# Fitting a Nanobody to the Surface of PhnH

The binding site on PhnH, a protein of the bacterial phosphonate C-P lyase system, posed a problem of mixed chemistry. Hydrophobic side chains lay among polar groups and exposed loop backbone, so a binder had to cover nonpolar surface while replacing the hydrogen bonds of displaced water. Structure-based predictions, rather than experiments, provided all the structures and binding effects described here.

Target sequence: MRIPLQASASLSFQHQQARAYRTLLMAFAYPARLQQLEVGAMQACIDCLLDTATRVALSVGSHAWCERILATGAMLSSQPEWVFAGPALADLDSIPTGSREVPEEGATVVIGVEALSETALHTPGELCIGARGAGLKEPTLLFVSGLKRGVIEHHQAWHGEYPCGVDLLLCAGRQVVALPRHLTLELR

Starting nanobody sequence: QVQLVETGGGLVQAGGSLRLSCAASGRPISDYIMAWFRQAPGTEREFVALIFDDGLALYADSVKGRFVISRDNDKNMAYLQMNSLKSEDTAIYYCGALDASKSVILVGSGSYDYWGQGTQVTVSS

This is the structural model for those sequences.
């Protein structure tokens, strides 16, 4: 029996999505290290991480992604698991950091940025982020353009009482990097 | 700088409909994201719906498919059409405005710069 062309394309899409999900998992397993996707990083985060059981919040800067986020069936909530934000996000204190009893209730903030690199970008206003912590053999540098420095500066403030905090997932084009709450981040 | 006044609340039987209006003055709403929140006694303000300056609308799960938010920038008005009302929809409904240039969380009531005084909606069983 031959599989119709439409069914074959559907299977190829499912495999692509599975590979994207594995790459996102690798981003958390190897924090502060760039991962390369076969599709847009923001698209991958939306398609792979959200479903009808997921609580999500949006910032004004995520307008371009609103329809795709809603199509996943995720629930808009003031107590989100995932926050999709633009690079100028200023409302940092409102993001859930979890509690000692339920630290997993700390949110992950997914932010679209202009560019990510492991070497200097040489663009105006780029940030150089020094990262250290579990999952890193030695201090690692990450360069970001199109992100307000306050987001990185606030990362420590989110940490509160261990193991509370907020994880960051930065997306640029087909590149993604995770900056989990356990890292120490320093702007250089 | 922006004043918001809600009208259209009242008593309605379950299954009925109401249309809330929010009249804005002081500034054109074309610069703002407009939203409706509601508050039942003993609770915090709860997000209901919002509409971007370009007309894209987002809804709380509890009202999706029953409520429709809209705006008329020429009249400086926002609206909430509420259909298939349930007793759980009983609350004071507040219109809010958020400067579209701010980078804040959309469903948090603390993000909104301006509020009306609210209009009571009571749904009897």
């Amino acid at each position: 029996m031959r599989i119709p062309l439409q069914a074959s394309a559907s299977l190829s899409f499912q495999h692509q999505q599975a590979r994207a999900y594995r790459t996102l998992l690798m981003a958390f397993a190897y924090p502060a290290r760039l991962q390369q996707l076969e599709v847009g990083a923001m698209q991958a985060c939306i398609d792979c991480l959200l479903d009808t059981a997921t609580r999500v919040a949006l910032s004004v800067g995520s307008h371009a992604w609103c329809e795709r986020i809603l199509a996943t069936g995720a629930m808009l909530s003031s107590q989100p698991e995932w926050v999709f934000a633009g690079p100028a996000l200023a409302d940092l204190d409102s993001i859930p950091t979890g509690s000692r009893e339920v630290p997993e209730e700390g949110a992950t903030v997914v932010i679209g940025v202009e560019a990510l690199s492991e070497t200097a970008l040489h663009t105006p206003g780029e940030l150089c982020i020094g990262a250290r912590g579990a999952g890193l053999k030695e201090p690692t540098l990450l360069f970001v353009s199109g992100l307000k420095r306050g987001v990185i500066e606030h990362h420590q403030a989110w940490h509160g009482e261990y193991p509370c905090g907020v994880d960051l997932l930065l997306c640029a084009g087909r590149q993604v990097v995770a900056l989990p709450r356990h890292l120490t981040l320093e702007l250089r | 700088q922006v004043q918001l006044v809600e009208t259209g609340g009242g008593l309605v039987q379950a299954g009925g409909s109401l249309r809330l209006s929010c009249a804005a003055s002081g500034r054109p709403i074309s610069d703002y994201i407009m939203a409706w929140f509601r508050q039942a006694p003993g609770t915090e303000r709860e997000f209901v719906a919002l509409i971007f300056d370009d007309g894209l609308a987002l809804y709380a799960d509890s009202v999706k498919g029953r409520f429709v938010i809209s705006r008329d920038n020429d009249k400086n008005m926002a609206y909430l059409q509420m259909n298939s009302l349930k007793s759980e929809d009983t609350a004071i409904y507040y219109c809010g405005a958020l400067d579209a240039s701010k980078s804040v969380i959309l469903v948090g009531s603390g993000s909104y710069d301006y509020w009306g005084q609210g209009t009571q909606v009571t749904v009897s069983s």

Residues are numbered sequentially along each chain, without an antibody numbering scheme. In the starting model, the binder's CDR2 lay against the target helix carrying H63, C66, E67 and L70, while CDR3 met the target's loops around L58–V60 and A88–D91. This nanobody served as the first lead.

## Design 1: F52Y

The CDR2 substitution F52Y reduced predicted binding. Tyrosine kept phenylalanine's contacts with target H63 and C66, and binder I105 gained a contact with target S59. The added hydroxyl formed no hydrogen bond to the target and may have paid an uncompensated cost for shedding water. The current lead was retained.

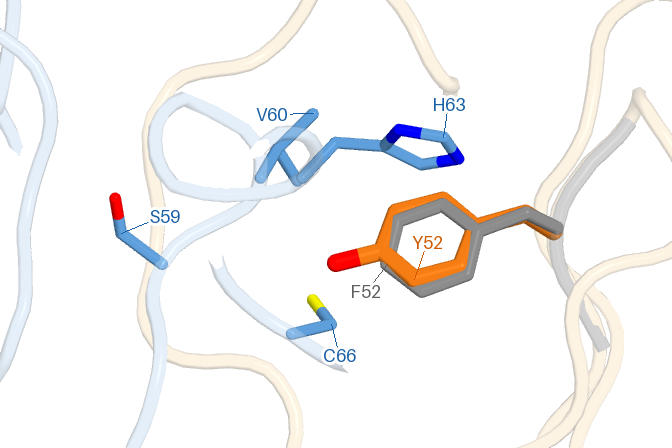
F52Y is shown with target S59, V60, H63 and C66, with the old side chain gray, the new one orange and target residues blue. Here and below, any dashes link polar atoms that lie close in one sampled model; the text counts only contacts that most of the models share.

## Design 2: K102F, S103R, I105T

Combining K102F, S103R and I105T in CDR3 sharply reduced predicted binding. In the current lead, binder K102 only grazed target V60, S103 hydrogen-bonded to the backbone of target A88, L89 and A90, and I105 rested against target D91. The variant could not be placed reliably. Crowding by arginine or lost hydrophobic surface at 105 might have contributed, but the effects were inseparable, and all were discarded.

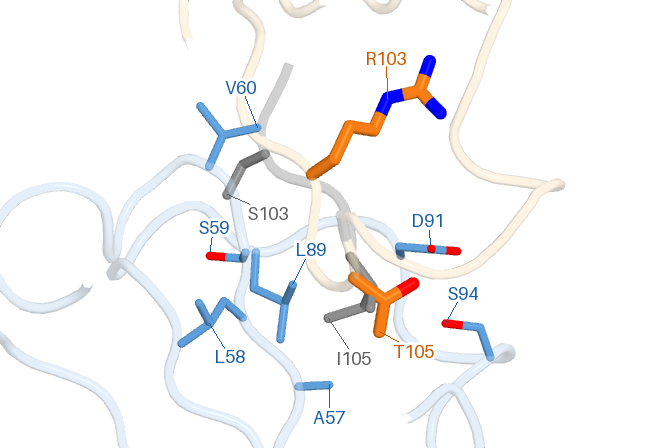
S103R and I105T are overlaid on the earlier design's pose, near target L58–V60, L89 and D91.

## Design 3: F52A, I105Q, S111E

With F52A in CDR2 and I105Q and S111E in CDR3, predicted binding was greatly reduced. Alanine removed the ring that had met target H63 and C66, glutamine made position 105 polar, and glutamate replaced a hydrogen-bond partner of target D91 with a like charge. Each was a plausible liability, but no dependable pose emerged, and the current lead stood.

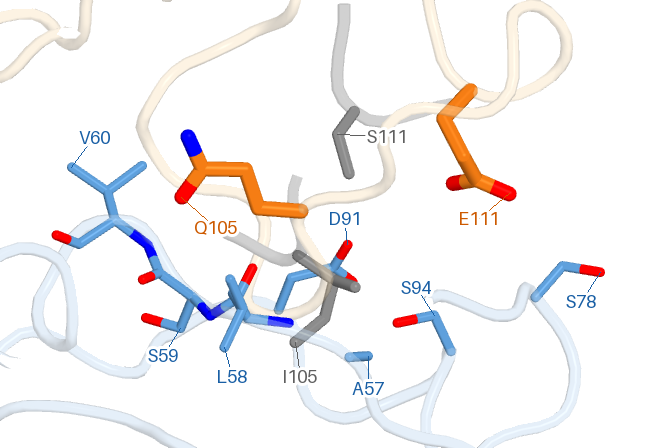
I105Q and S111E appear with target L58–V60, S78, D91 and S94.

## Design 4: L58A

Shortening a CDR2 side chain through L58A improved predicted binding. Leucine had touched target C66, L70 and L76, whereas alanine reached only L70. Binder L56 and L106 lost contacts with target H63 and V60, respectively, but binder I105 gained a contact with target V83 and a backbone hydrogen bond to D91. The smaller residue may have let the nanobody settle into a better overall fit. This design became the current lead.

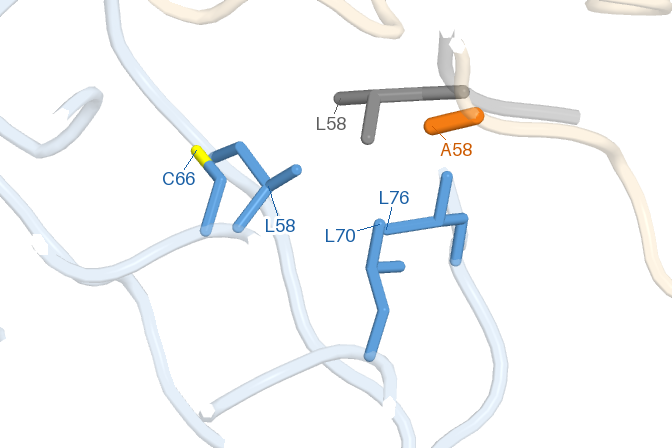
Binder L58A is shown beside target L58, C66, L70 and L76.

## Design 5: D54Q

Predicted binding was reduced by D54Q in CDR2. Aspartate had hydrogen-bonded to target H63, while the longer, neutral glutamine merely lay against it. New contacts from binder L56 to target C66 and binder V107 to target S78 did not compensate, suggesting that the short carboxylate suited the histidine better. D54 was kept.

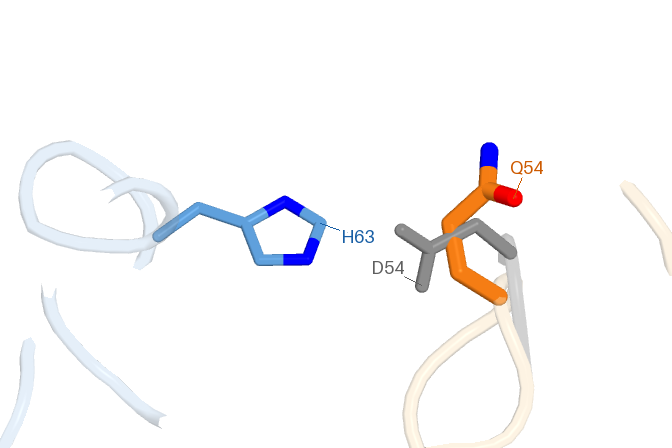
D54Q is shown with target H63.

## Design 6: G110S

The CDR3 substitution G110S left predicted binding essentially unchanged. Neither glycine nor serine made a persistent contact with the target, so the hydroxyl apparently had little to contribute in this setting. The substitution was not adopted.

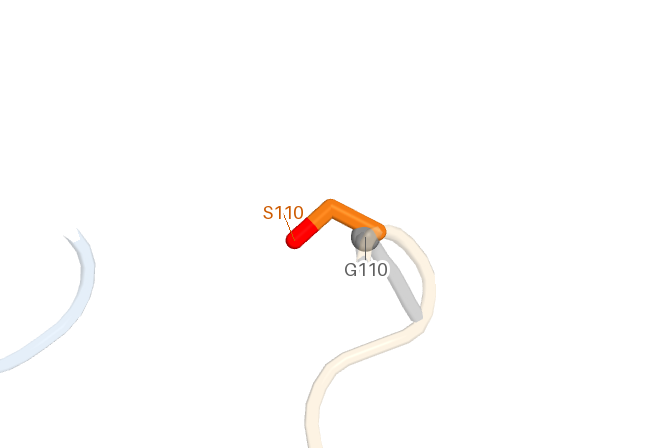
G110S is shown with no target residue close enough to be drawn.

## Design 7: L106Y

Introducing L106Y into CDR3 strongly reduced predicted binding. Like leucine, tyrosine contacted target L58 and S59 and formed a backbone hydrogen bond with L58. Nearby, however, binder S103 shifted its packing from target A88 to L89 and lost its hydrogen bonds to L89 and A90, while binder L56 gained target C66. The larger ring may have displaced the loop, and leucine was retained.

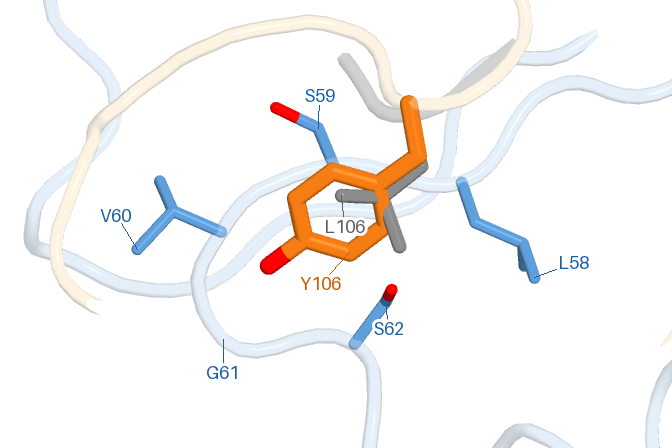
L106Y appears alongside the target segment from L58 to S62.

## Design 8: F52M, Y59G, I105Q

F52M and Y59G in CDR2, together with I105Q in CDR3, reduced predicted binding severely. The binding pose became uncertain. In the current lead, binder F52 met target H63 and C66, Y59 brushed target L76, and I105 contacted target V83, D91 and I95. Polar glutamine probably suited that partly hydrophobic patch poorly, although the missing aromatic rings could also have mattered. None was carried forward.

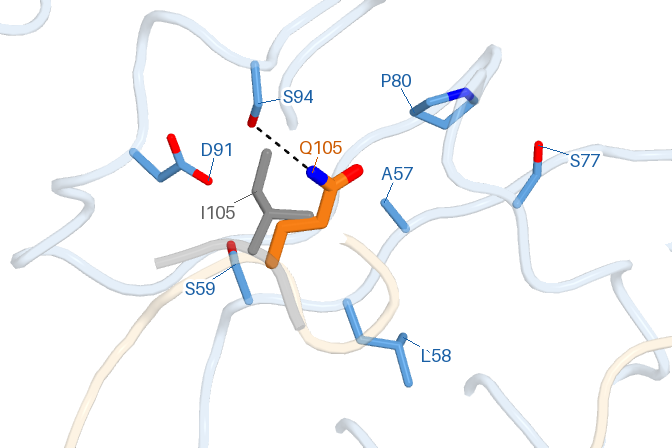
I105Q is shown among target L58, S59, S77, P80, D91 and S94.

## Design 9: A58M, Y59K, S103G

Predicted binding was much reduced when A58M and Y59K in CDR2 accompanied S103G in CDR3. Methionine extended beyond target L70 to L58, C66 and L76, while lysine, like tyrosine, scarcely reached target L76. Glycine kept the backbone hydrogen bond with target A90 but lost serine's bonds to A88 and L89.

Binder L56, L106 and V107 also gained contacts, so a broader interface was not necessarily a better one. Renewed bulk at 58 or the missing hydroxyl might have been responsible. The current lead stayed in place.

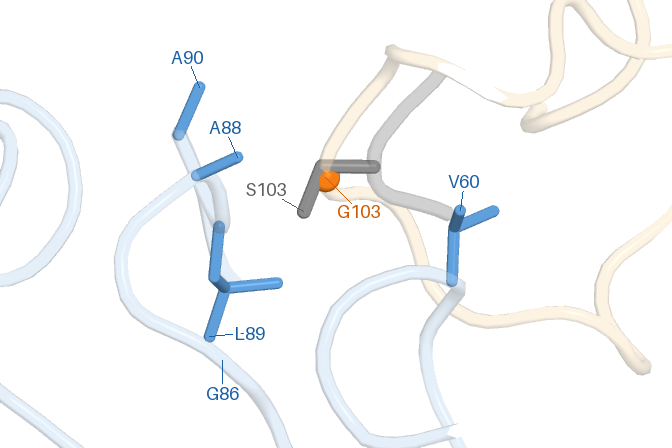
S103G is shown near target V60, G86, A88, L89 and A90.

## Design 10: G108F

The CDR3 substitution G108F improved predicted binding. Glycine had made no lasting target contact, whereas phenylalanine lay against target S78, P80 and S94. Aromatic faces pack well against proline rings, and this one probably covered unused surface without disturbing the existing interface. The design became the current lead.

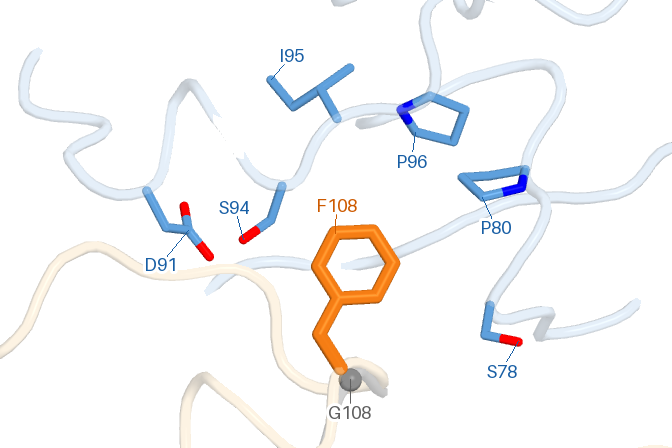
G108F is shown with target S78, P80, D91, S94, I95 and P96.

## Design 11: F52Y, V104G, G110S

Together, F52Y in CDR2 and V104G and G110S in CDR3 improved predicted binding. Binder Y52 kept the contacts with target H63 and C66 and now hydrogen-bonded to the backbone of S59. G104 preserved the backbone bond with target V60 but gave up valine's contact with D91, while binder S110 hydrogen-bonded to target D91 and S94. Binder I33, D54 and L56 gained contacts, although S103 and I105 lost hydrogen bonds.

Neither F52Y nor G110S had helped alone in earlier leads. Removing valine, or the intervening substitutions, may have brought their hydroxyls within reach of partners. The credit belonged to the combination, which became the current lead.

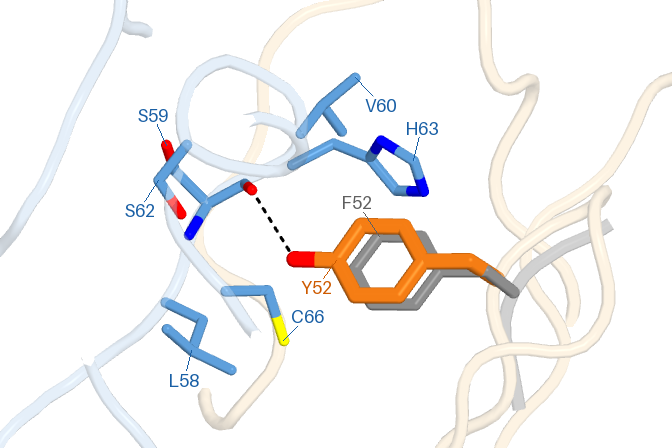
F52Y appears with target L58, S59, V60, S62, H63 and C66.

## Design 12: A100S

With A100S in CDR3, predicted binding was effectively unchanged. Both small side chains only skimmed target V60, suggesting that this position was peripheral. The current lead kept its alanine.

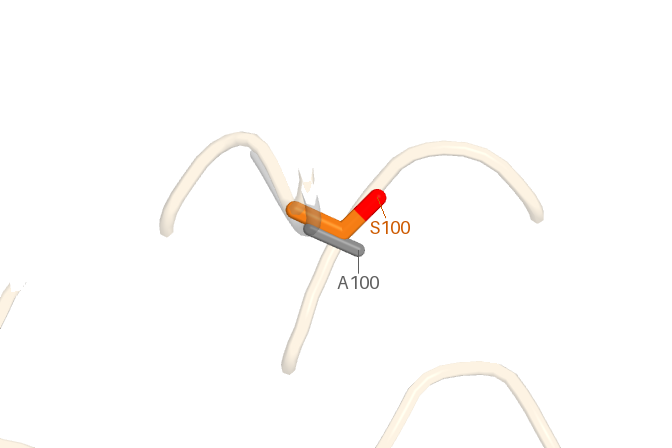
A100S is shown without target residues, none being near enough to draw.

## Design 13: Y52A

The CDR2 substitution Y52A reduced predicted binding. Alanine lost the hydrogen bond to target S59 and the packing against H63 and C66. Binder D54, A58 and I105 also lost contacts, and gains at L56, S103 and L106 did not make up the difference. The ring probably helped seat CDR2 against the helix, and Y52 was retained.

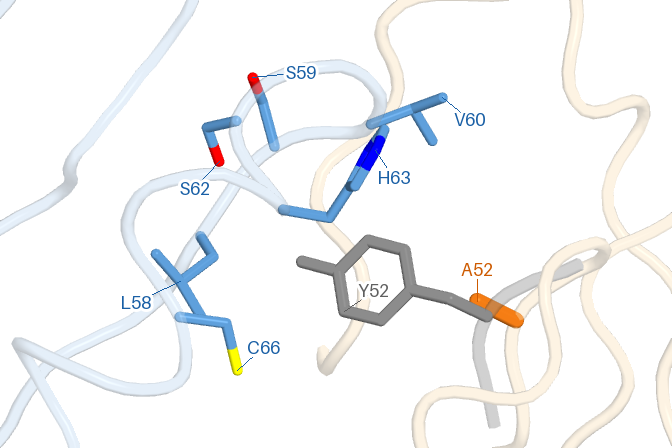
Y52A is shown beside target L58–V60, S62, H63 and C66.

## Design 14: I33V, Y52F, F108Y

I33V in CDR1, Y52F in CDR2 and F108Y in CDR3 left predicted binding about the same. Valine largely withdrew from target V60, and phenylalanine kept target H63 and C66 but lost the bond to S59. Binder Y108 hydrogen-bonded to the backbone of target S78 and S94 while losing the previous ring's contacts with P80 and I95. Binder S103 and I105 gained hydrogen bonds, and S110 lost its bond to target S94. Gains and losses may have cancelled, and the current lead remained.

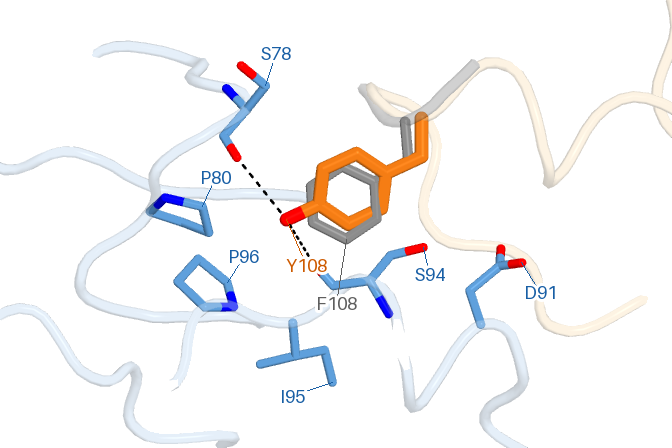
F108Y is shown with target S78, P80, D91, S94, I95 and P96.

## Design 15: D53W, A57P, K102G

Predicted binding was improved by D53W and A57P in CDR2 combined with K102G in CDR3. Aspartate had made no stable target contact, but tryptophan lay against target V60 and H63. Binder positions 57 and 102 remained marginal to target L70 and V60, respectively. Binder S103 traded its hydrogen bond to target A88 for bonds with A90, and binder L106 regained target V60.

The broad indole offered the most direct explanation, although proline and glycine could have altered the loops' shapes. All three substitutions were carried forward.

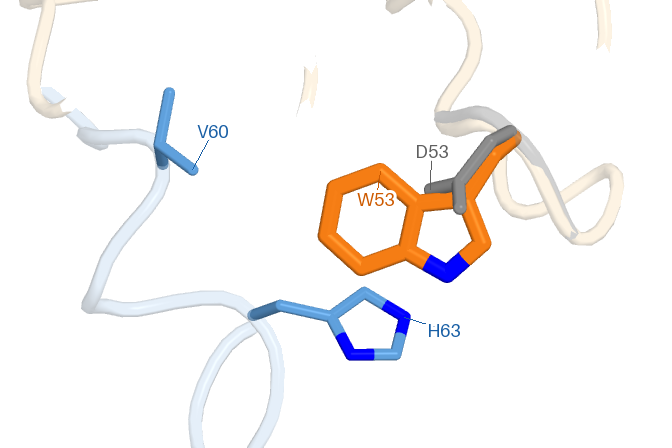
D53W is shown with target V60 and H63.

## What the target favored

Design 15 was the best overall, with a confidently modelled interface and predicted binding greatly improved over the start. It carried F52Y, D53W, A57P, L58A, K102G, V104G, G108F and G110S.

Final nanobody sequence: QVQLVETGGGLVQAGGSLRLSCAASGRPISDYIMAWFRQAPGTEREFVALIYWDGLPAYADSVKGRFVISRDNDKNMAYLQMNSLKSEDTAIYYCGALDASGSGILVFSSSYDYWGQGTQVTVSS

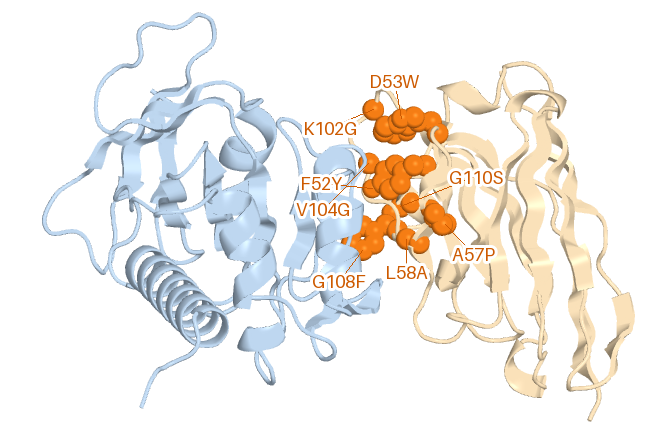
The final complex is shown with the target pale blue, the binder pale orange and side chains that differ from the start as orange spheres.

Along the target's H63–L70 helix, the predictions favored an aromatic ring at binder position 52, a hydrogen-bonding aspartate at 54 and a small side chain at 58. Tryptophan at 53 covered target V60 and H63, though it was tested only in combination. Framework residues F47 and D61 met target L76 and M75 but were never varied.

In CDR3, the favored arrangement paired the backbone of binder residues 103, 104 and 106 with target A90, V60 and L58. It placed hydrophobic isoleucine and leucine at 105 and 106, an aromatic ring at 108 near target P80, and serines at 110 and 111 beside target D91.

The predictions argued against alanine at binder position 52, glutamine at 54 and tyrosine at 106. Less directly, they disfavored combinations that replaced S103, made 105 polar or put an acid at 111. Added hydroxyls appeared in an improved design only when they found hydrogen-bond partners.